# Fitting an antibody to a YcgL domain

The target is HCH_02617, a YcgL domain-containing protein from Hahella chejuensis. Its site is a largely hydrophobic patch of strands bordered by charged loops.

Target sequence: MTPDRRLISIFRSSKKEEMYVYVDKKQGVGALPEALLQLFGKPQHVFDLLLTKEKPLARADAAEVMSAIDEKGFYLQMPPVQDDYMMDVVRAREQTPAVGRKDLDD

Starting antibody Fv: VH: QVQLVQSGAEVKKPGASVKVSCKASGYAFTYRIINWMRQAPGQGLEWMGWIKPSSGETTYADKFQGRVTFTLDTSISTAYMELSRLRSDDTAVYYCARERPYSKNLDYWGQGTLVTVSS VL: DVVMTQSPLSLPVTLGQPASISCRSSQSLLYDGLSNMLHWYLQKPGQSPQLLIYLASDRESGVPDRFSGSGSGTDFTLKISRVEAEDVGVYYCMQSLQVPYTFGQGTKLEIK

Backbone model:
Amino acid sequence: MTPDRRLISIFRSSKKEEMYVYVDKKQGVGALPEALLQLFGKPQHVFDLLLTKEKPLARADAAEVMSAIDEKGFYLQMPPVQDDYMMDVVRAREQTPAVGRKDLDD
Amino acid sequence: QVQLVQSGAEVKKPGASVKVSCKASGYAFTYRIINWMRQAPGQGLEWMGWIKPSSGETTYADKFQGRVTFTLDTSISTAYMELSRLRSDDTAVYYCARERPYSKNLDYWGQGTLVTVSS
Amino acid sequence: DVVMTQSPLSLPVTLGQPASISCRSSQSLLYDGLSNMLHWYLQKPGQSPQLLIYLASDRESGVPDRFSGSGSGTDFTLKISRVEAEDVGVYYCMQSLQVPYTFGQGTKLEIK
Repeated sequence: MTPDRRLISIFRSSKKEEMYVYVDKKQGVGALPEALLQLFGKPQHVFDLLLTKEKPLARADAAEVMSAIDEKGFYLQMPPVQDDYMMDVVRAREQTPAVGRKDLDD
Repeated sequence: QVQLVQSGAEVKKPGASVKVSCKASGYAFTYRIINWMRQAPGQGLEWMGWIKPSSGETTYADKFQGRVTFTLDTSISTAYMELSRLRSDDTAVYYCARERPYSKNLDYWGQGTLVTVSS
Repeated sequence: DVVMTQSPLSLPVTLGQPASISCRSSQSLLYDGLSNMLHWYLQKPGQSPQLLIYLASDRESGVPDRFSGSGSGTDFTLKISRVEAEDVGVYYCMQSLQVPYTFGQGTKLEIK
């Protein structure tokens, strides 16, 4: 279920430039899978905002962000360059159990 | 490591133009807005404008509109600031700085370029 | 344009004592009712400015926790709980809510 609007927090990776996660502000970084968080490093707060599907964002599509938060509990924005490290991040994201889906349904 | 390296000091006569370069490294150049500031000797910081490397879109502070031009060479990850019809009160250190998305603060600055305008 | 006013402009401080710098904007810097688009920079002697605090109160990575920012809307404060010799320089607030981005006049912090 995707609400019409959502308070979100944006965090950046301490290990990789231009890698961001978008989470529900109430849940914060606790919504992130442990394996992903280990690769992401200590999350560094970037911004808080009230998000709607139509809101223009600097680095992401708002509807995709809201859908991903609803489905997985977070949206991961990948940097533009793919390397071995980023493949580990992709695998960590995909290997994590559907914790966000279960948590979001509650 | 993110780094912005600017071109060297310039001495110009009134009426001339100056072009300052800002070479970026350590990040994806087109992903960050580049801002330009200046600081006259013993004075505070003054924003001149920004350029989006992704699109070439520019915004100039009204004070500089018509005299300043921002350009890019994305093949070498370099931004340029050109100021024309120089006056003695254009003597300043000129800075480029990278903008953080969303929060719009300036997280990395170049070392500065002194431009001296004298007769 | 948003006018940014700092006080004091000159701030002599005894080593180890607290310091406080005020920044006031001519209009609210609050975006979406959530984020104050106000940032603090330090320019040490002979150096480029460096970011200390963003969004009024978020400390940049690597900045000592003796630095803190507070305030909302139009009134903002930067505090240093215990001034060290390395804190000498000129402090600037900057708003980025709207173009043109504007800076305060600067506050020169010196050790007495």

Antibody residues are marked HC (heavy chain) or LC (light chain), and unmarked residues belong to the target. Numbering runs sequentially along each chain, not by an antibody scheme. All structures are computed, and each change in binding is a model's estimate rather than a measurement.

Initially, HC Y102 lies against I10, V46 and F47, while several LC side chains surround F47. At the rim, HC arginines pair with E17 and E18, and LC D32 pairs with K55. Each step mutates the reference, the best design so far, and is compared with it. Mutations carry forward only when the reference changes.

## Step 1: HC Y31->R / HC S103->T / LC L55->F

What happens when one ring is removed and another added?

Prediction: These mutations are predicted to destabilize the complex strongly. Previously, HC Y31 rested against E18, R59 and P80, HC S103 grazed V46 and F47, and LC L55 met F47. The variant cannot be placed reliably, so its contacts offer no explanation.

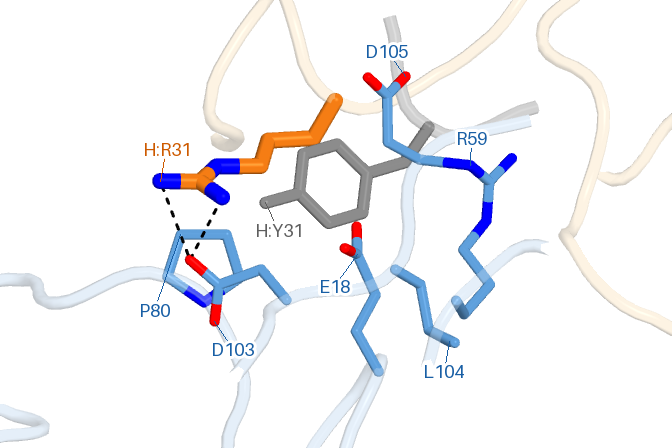
HC Y31->R with target E18, R59 and P80, the old side chain in gray, the new in orange and target residues in blue. Dashes in these pictures mark polar contacts in a single prediction; the text goes by what most predictions agree on, which may be fewer bonds.

## Step 2: HC P53->A / HC Y102->F / HC K104->N / LC S35->N

What if the central tyrosine loses its hydroxyl amid other changes?

Prediction: The set is predicted to destabilize the complex. HC F102, in CDR-H3, retains I10, V46 and F47 but loses the hydrogen bonds to Y22 and the R59 backbone, and the antibody shifts. That loss may contribute. LC N35 preserves serine's bond to the D48 backbone, while HC A53 and HC N104 make little or no contact.

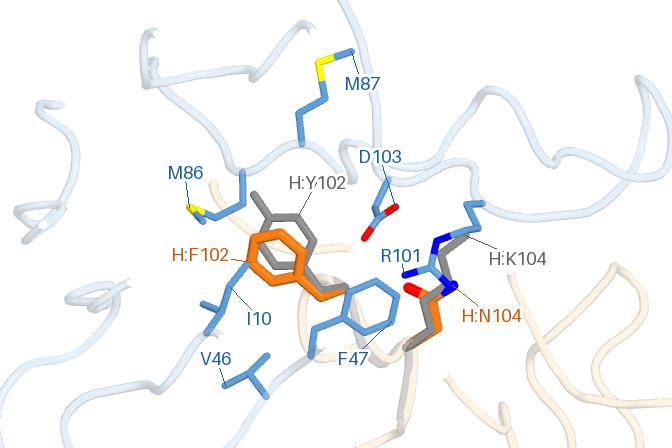
HC Y102->F / HC K104->N with target I10, V46, F47 and R101, the old binder overlaid on the new pose.

## Step 3: LC M37->V

How does a shorter side chain fare in CDR-L1?

Prediction: The predicted stability is essentially unchanged. Methionine lay against F47, which valine scarcely reaches. Elsewhere, HC R32 loses its E18 salt bridge and gains a hydrogen bond to Y20, so gains may offset losses. The reference stands.

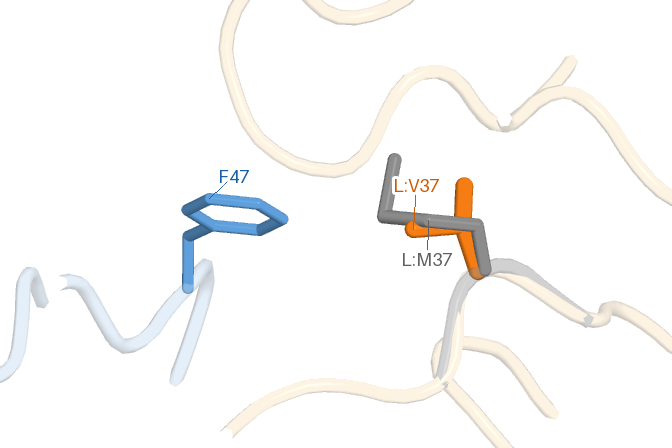
LC M37->V beside target F47, the old binder overlaid on the new pose.

## Step 4: HC Y102->F / HC K104->N / LC D32->E / LC Y101->F

What comes of removing two hydroxyls and a lysine while lengthening an acid?

Prediction: Together they are predicted to destabilize the complex. LC E32 keeps the K55 salt bridge, and LC F101 only brushes R101. The antibody moves, bringing HC N104 to G100 and R101, while HC F102 loses Y22 and R59. The missing HC hydroxyl is again a suspect, though not isolated.

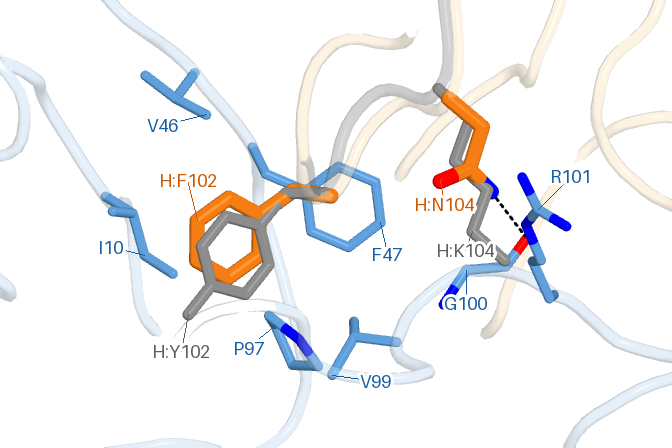
HC Y102->F / HC K104->N with target I10, F47, G100 and R101, the old binder overlaid on the new pose.

## Step 5: HC P53->A / HC K104->N / LC S35->N / LC M37->L

What if two CDR-L1 residues change along with two HC residues that lack steady contacts?

Prediction: A large destabilization is predicted. LC S35 and LC M37 both lined F47, with the serine also bonding to the D48 backbone. No dependable arrangement emerges for their replacements, leaving the cause open.

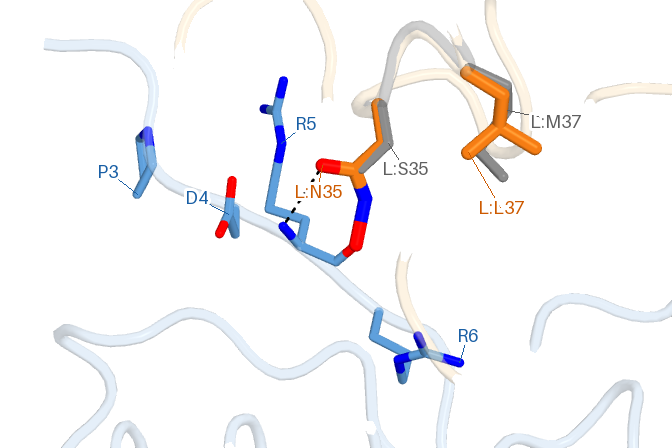
LC S35->N / LC M37->L with target P3, D4, R5 and R6, the old binder overlaid on the new pose.

## Step 6: HC Y102->F / LC L34->Y / LC S35->N / LC M37->F

How does the site respond to a more aromatic CDR-L1?

Prediction: This combination is predicted to destabilize the complex. LC L34 touched L7, L49 and L50, whereas tyrosine keeps only L7. LC N35 and LC F37 still meet F47, but the K55 salt bridge and the HC Y102 hydrogen bonds disappear. Any of these losses could matter.

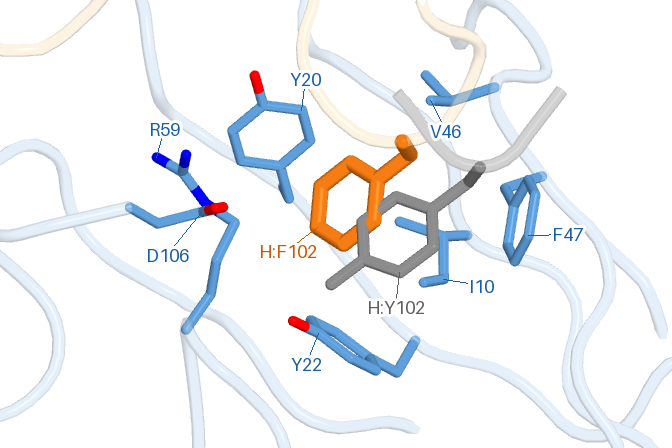
HC Y102->F among target I10, Y20, Y22, F47 and R59.

## Step 7: LC D32->T

What does exchanging a rim acid for a neutral residue do?

Prediction: This mutation alone is predicted to destabilize the complex severely. Aspartate paired with K55, and threonine cannot form that salt bridge. The new placement is uncertain, but the result suggests that the charge helps anchor CDR-L1.

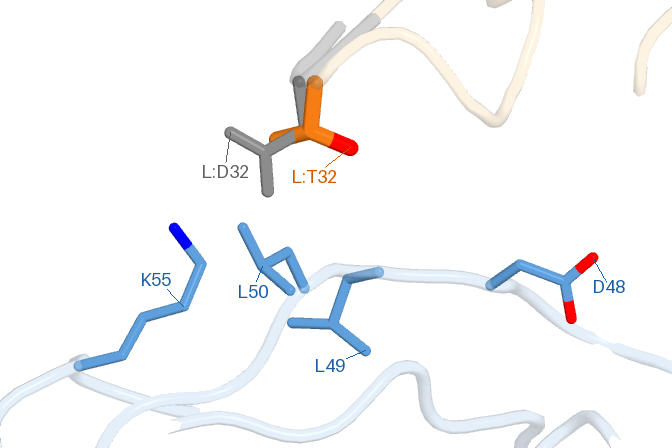
LC D32->T with target D48, L49, L50 and K55.

## Step 8: LC L55->W

What about tryptophan in CDR-L2?

Prediction: The complex is predicted to be greatly destabilized. Leucine fitted against F47, and the much larger indole plausibly lacks room there. Step 1 also put a ring here, although neither variant gives a structure reliable enough to confirm crowding.

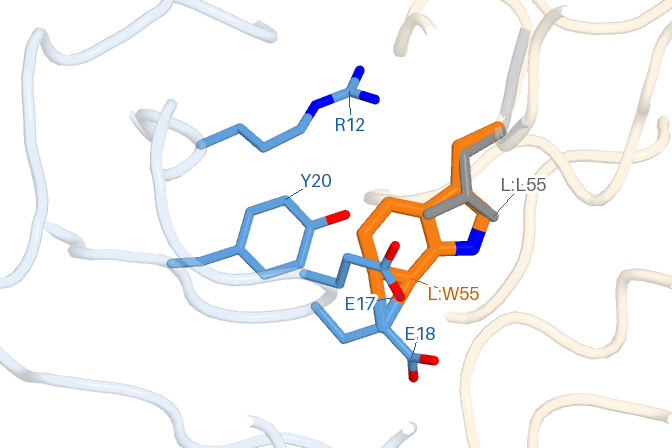
LC L55->W with target R12, E17, E18 and Y20, the old binder overlaid on the new pose.

## Step 9: HC Y102->F / HC S103->T / LC S35->N

How do three conservative substitutions add up?

Prediction: They are predicted to leave stability about level, so the reference remains. HC F102 gives up tyrosine's hydrogen bonds, HC T103 sits more firmly against V46 than serine did, and LC N35 holds the D48 backbone. Threonine's extra methyl group may supply some compensation.

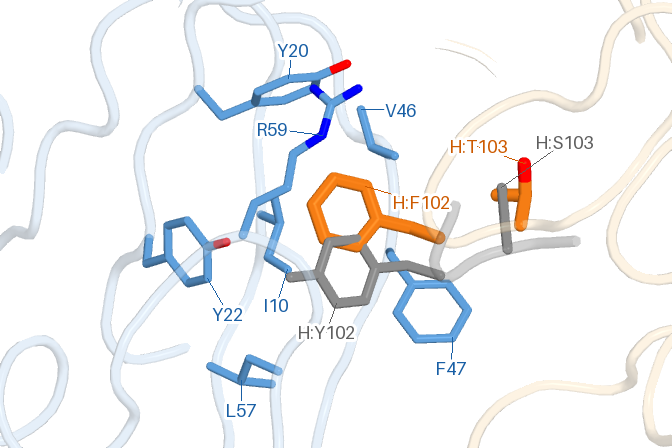
HC Y102->F / HC S103->T with target I10, Y22, V46 and F47.

## Step 10: HC G26->H / HC R100->D / HC Y102->V / LC D32->F

What follows when charges change and the central side chain shrinks?

Prediction: The mutations are predicted to destabilize the complex sharply. HC G26 had no steady partner, and an acid at HC 100 could relieve repulsion from R12. However, both the central ring and the acid facing K55 are gone. Those are plausible causes, though the new contacts cannot be trusted.

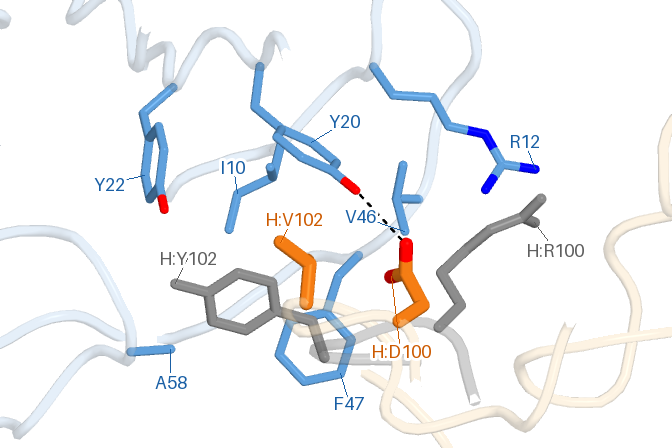
HC Y102->V / HC R100->D with target I10, R12, Y20 and F47.

## Step 11: HC Y102->M / HC S103->W / LC D32->E / LC L34->I

Suppose the aromatic bulk moves one position along CDR-H3?

Prediction: Strong destabilization is predicted. Methionine replaces the ring beside I10, V46 and F47, and tryptophan replaces a serine already within reach of the target. The LC changes preserve charge and hydrophobicity. Poor shape matching is a reasonable guess, but the binding geometry is unresolved.

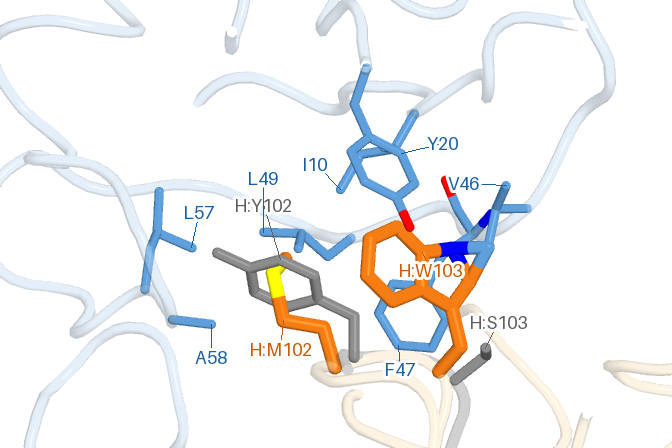
HC Y102->M / HC S103->W with target I10, V46 and F47, the old binder overlaid on the new pose.

## Step 12: HC Y31->R

What does this CDR-H1 arginine do by itself?

Prediction: It is predicted to stabilize the complex slightly, and the variant becomes the reference. Arginine keeps tyrosine's contacts with E18, R59 and P80 and adds a salt bridge to E18. Repulsion from nearby R59 may limit the gain. The loss in step 1 therefore probably involves the accompanying mutations.

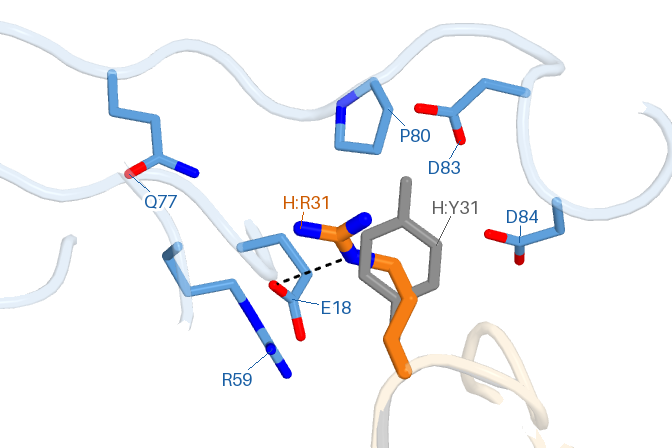
HC Y31->R with target E18, R59 and P80, the old binder overlaid on the new pose.

## Step 13: HC Y102->F

And what does removing the central hydroxyl do by itself?

Prediction: Its removal is predicted to destabilize the complex. The hydrogen bonds to Y22 and the R59 backbone vanish, and in a shifted pose the ring meets Y20, L104 and D105. In this background, those new contacts apparently do not repay the loss.

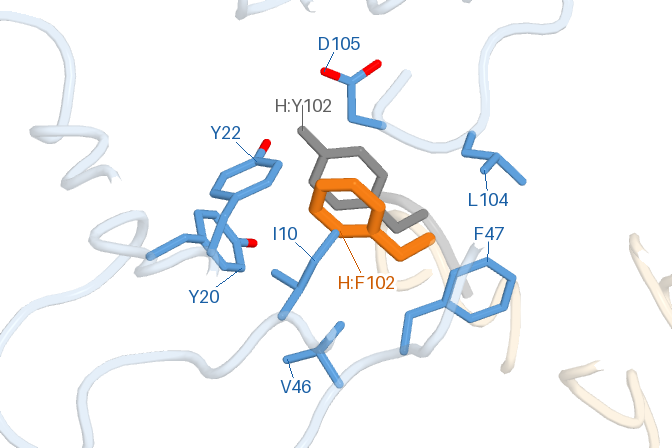
HC Y102->F with target Y20, Y22, F47, L104 and D105.

## Step 14: HC Y102->F / LC D32->E / LC S35->N / LC V99->T

How does the same mutation behave alongside three LC changes?

Prediction: The group is predicted to stabilize the complex, and all four mutations join HC R31 in the reference. The pose shifts, and HC F102 trades the hydroxyl's bonds for contacts with L49, L104 and D105. LC E32 releases L50 but retains K55, LC N35 adds contact with D48, and LC T99, like the valine before it, has no steady partner. Comparison with step 13 credits the LC changes collectively, but the contacts do not single one out.

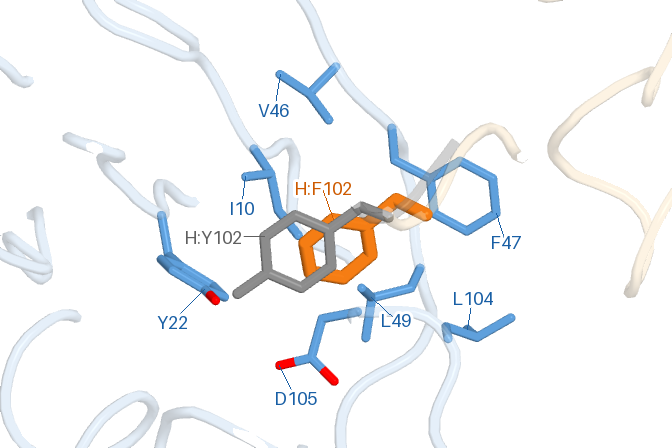
HC Y102->F with target I10, F47, L49, L104 and D105.

## Step 15: HC R31->Y / HC S55->N / HC R100->E

What if tyrosine returns to CDR-H1 while a CDR-H3 charge reverses?

Prediction: These changes are predicted to stabilize the complex and give a new reference. HC R100 sat near the similarly charged R12, whereas glutamate removes that repulsion and hydrogen-bonds to Y20. HC Y31 gives up the E18 salt bridge but keeps its neighbours, and HC N55 stays out of steady contact. As the antibody shifts, LC Y54 gains a bond to Q44. Charge reversal is an appealing explanation, though untested alone.

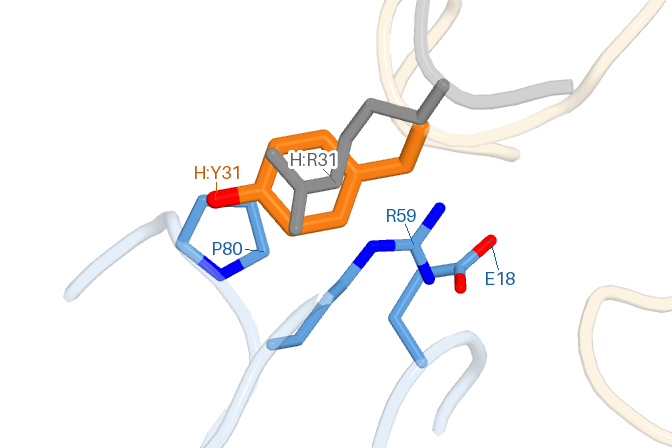
HC R31->Y with target E18, R59 and P80.

## Step 16: HC G26->N / HC S103->L / LC Y54->S / LC L55->I

What happens when a framework tyrosine changes together with loop residues?

Prediction: The set is predicted to destabilize the complex greatly. LC Y54 bonded to Q44 and the H45 backbone, and serine reaches neither. LC I55 loses leucine's hold on F47. HC L103 meets V46 and HC N26 skims E17, but the pose moves and HC Y31 loses packing against E18 and R59. A weakened grip on the Q44–F47 strand probably contributes.

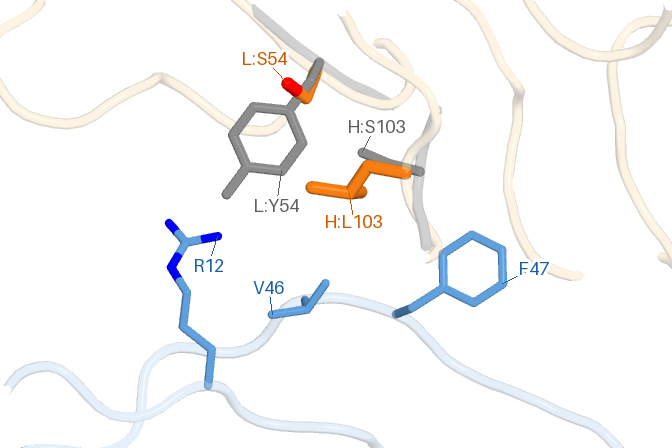
LC Y54->S / HC S103->L with target R12, V46 and F47, the old binder overlaid on the new pose.

## Step 17: HC Y31->K / HC E100->L / HC S103->V / LC L34->I

How does a more hydrophobic CDR-H3 fare, with changes on either flank?

Prediction: A large destabilization is predicted. HC L100 and HC V103 both settle against V46, but glutamate's bond to Y20 is lost. HC K31 lacks tyrosine's E18 contact, and LC I34 loses L7 and L50. Extra central packing seemingly cannot replace these outlying contacts.

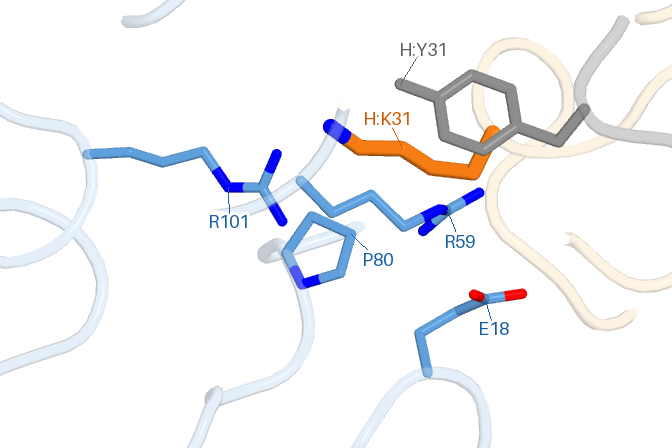
HC Y31->K with target E18, R59, P80 and R101.

## The resulting design

The best design comes from step 15 and is predicted to form a far more stable complex than the start. It carries HC S55->N / HC R100->E / HC Y102->F / LC D32->E / LC S35->N / LC V99->T.

Final sequence: VH: QVQLVQSGAEVKKPGASVKVSCKASGYAFTYRIINWMRQAPGQGLEWMGWIKPSNGETTYADKFQGRVTFTLDTSISTAYMELSRLRSDDTAVYYCAREEPFSKNLDYWGQGTLVTVSS VL: DVVMTQSPLSLPVTLGQPASISCRSSQSLLYEGLNNMLHWYLQKPGQSPQLLIYLASDRESGVPDRFSGSGSGTDFTLKISRVEAEDVGVYYCMQSLQTPYTFGQGTKLEIK

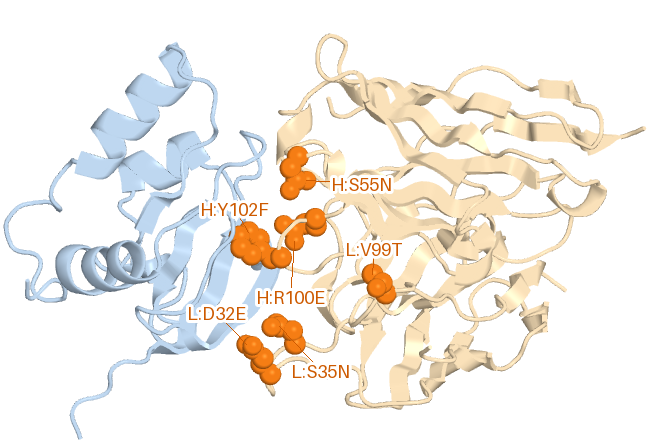
The whole final complex, with the target pale blue, the binder pale orange and side chains that differ from the start as orange spheres.

## What does this target want?

At the centre, the predictions favor an aromatic ring at HC 102 against I10, V46 and F47. Tyrosine is preferred in the isolated comparison, while phenylalanine works alongside LC E32, LC N35 and LC T99. Around it, they favor leucine at LC 34 for L7, L49 and L50, and leucine at LC 55 for F47. LC N35 and LC Y54 supply hydrogen bonds to the strand backbone, and LC 37 tolerates valine.

At the rim, the predictions favor complementary charge: an acid at LC 32 for K55, arginines at HC 32 and HC 98 for the E17–E18 loop, and probably glutamate at HC 100 near R12 and Y20. Either tyrosine or arginine at HC 31 can span E18, R59 and P80.

The clearest changes to avoid are trading the LC 32 acid for threonine and enlarging LC 55 to tryptophan. Combined mutations also argue, less directly, against removing the rings at HC 102 and LC 54.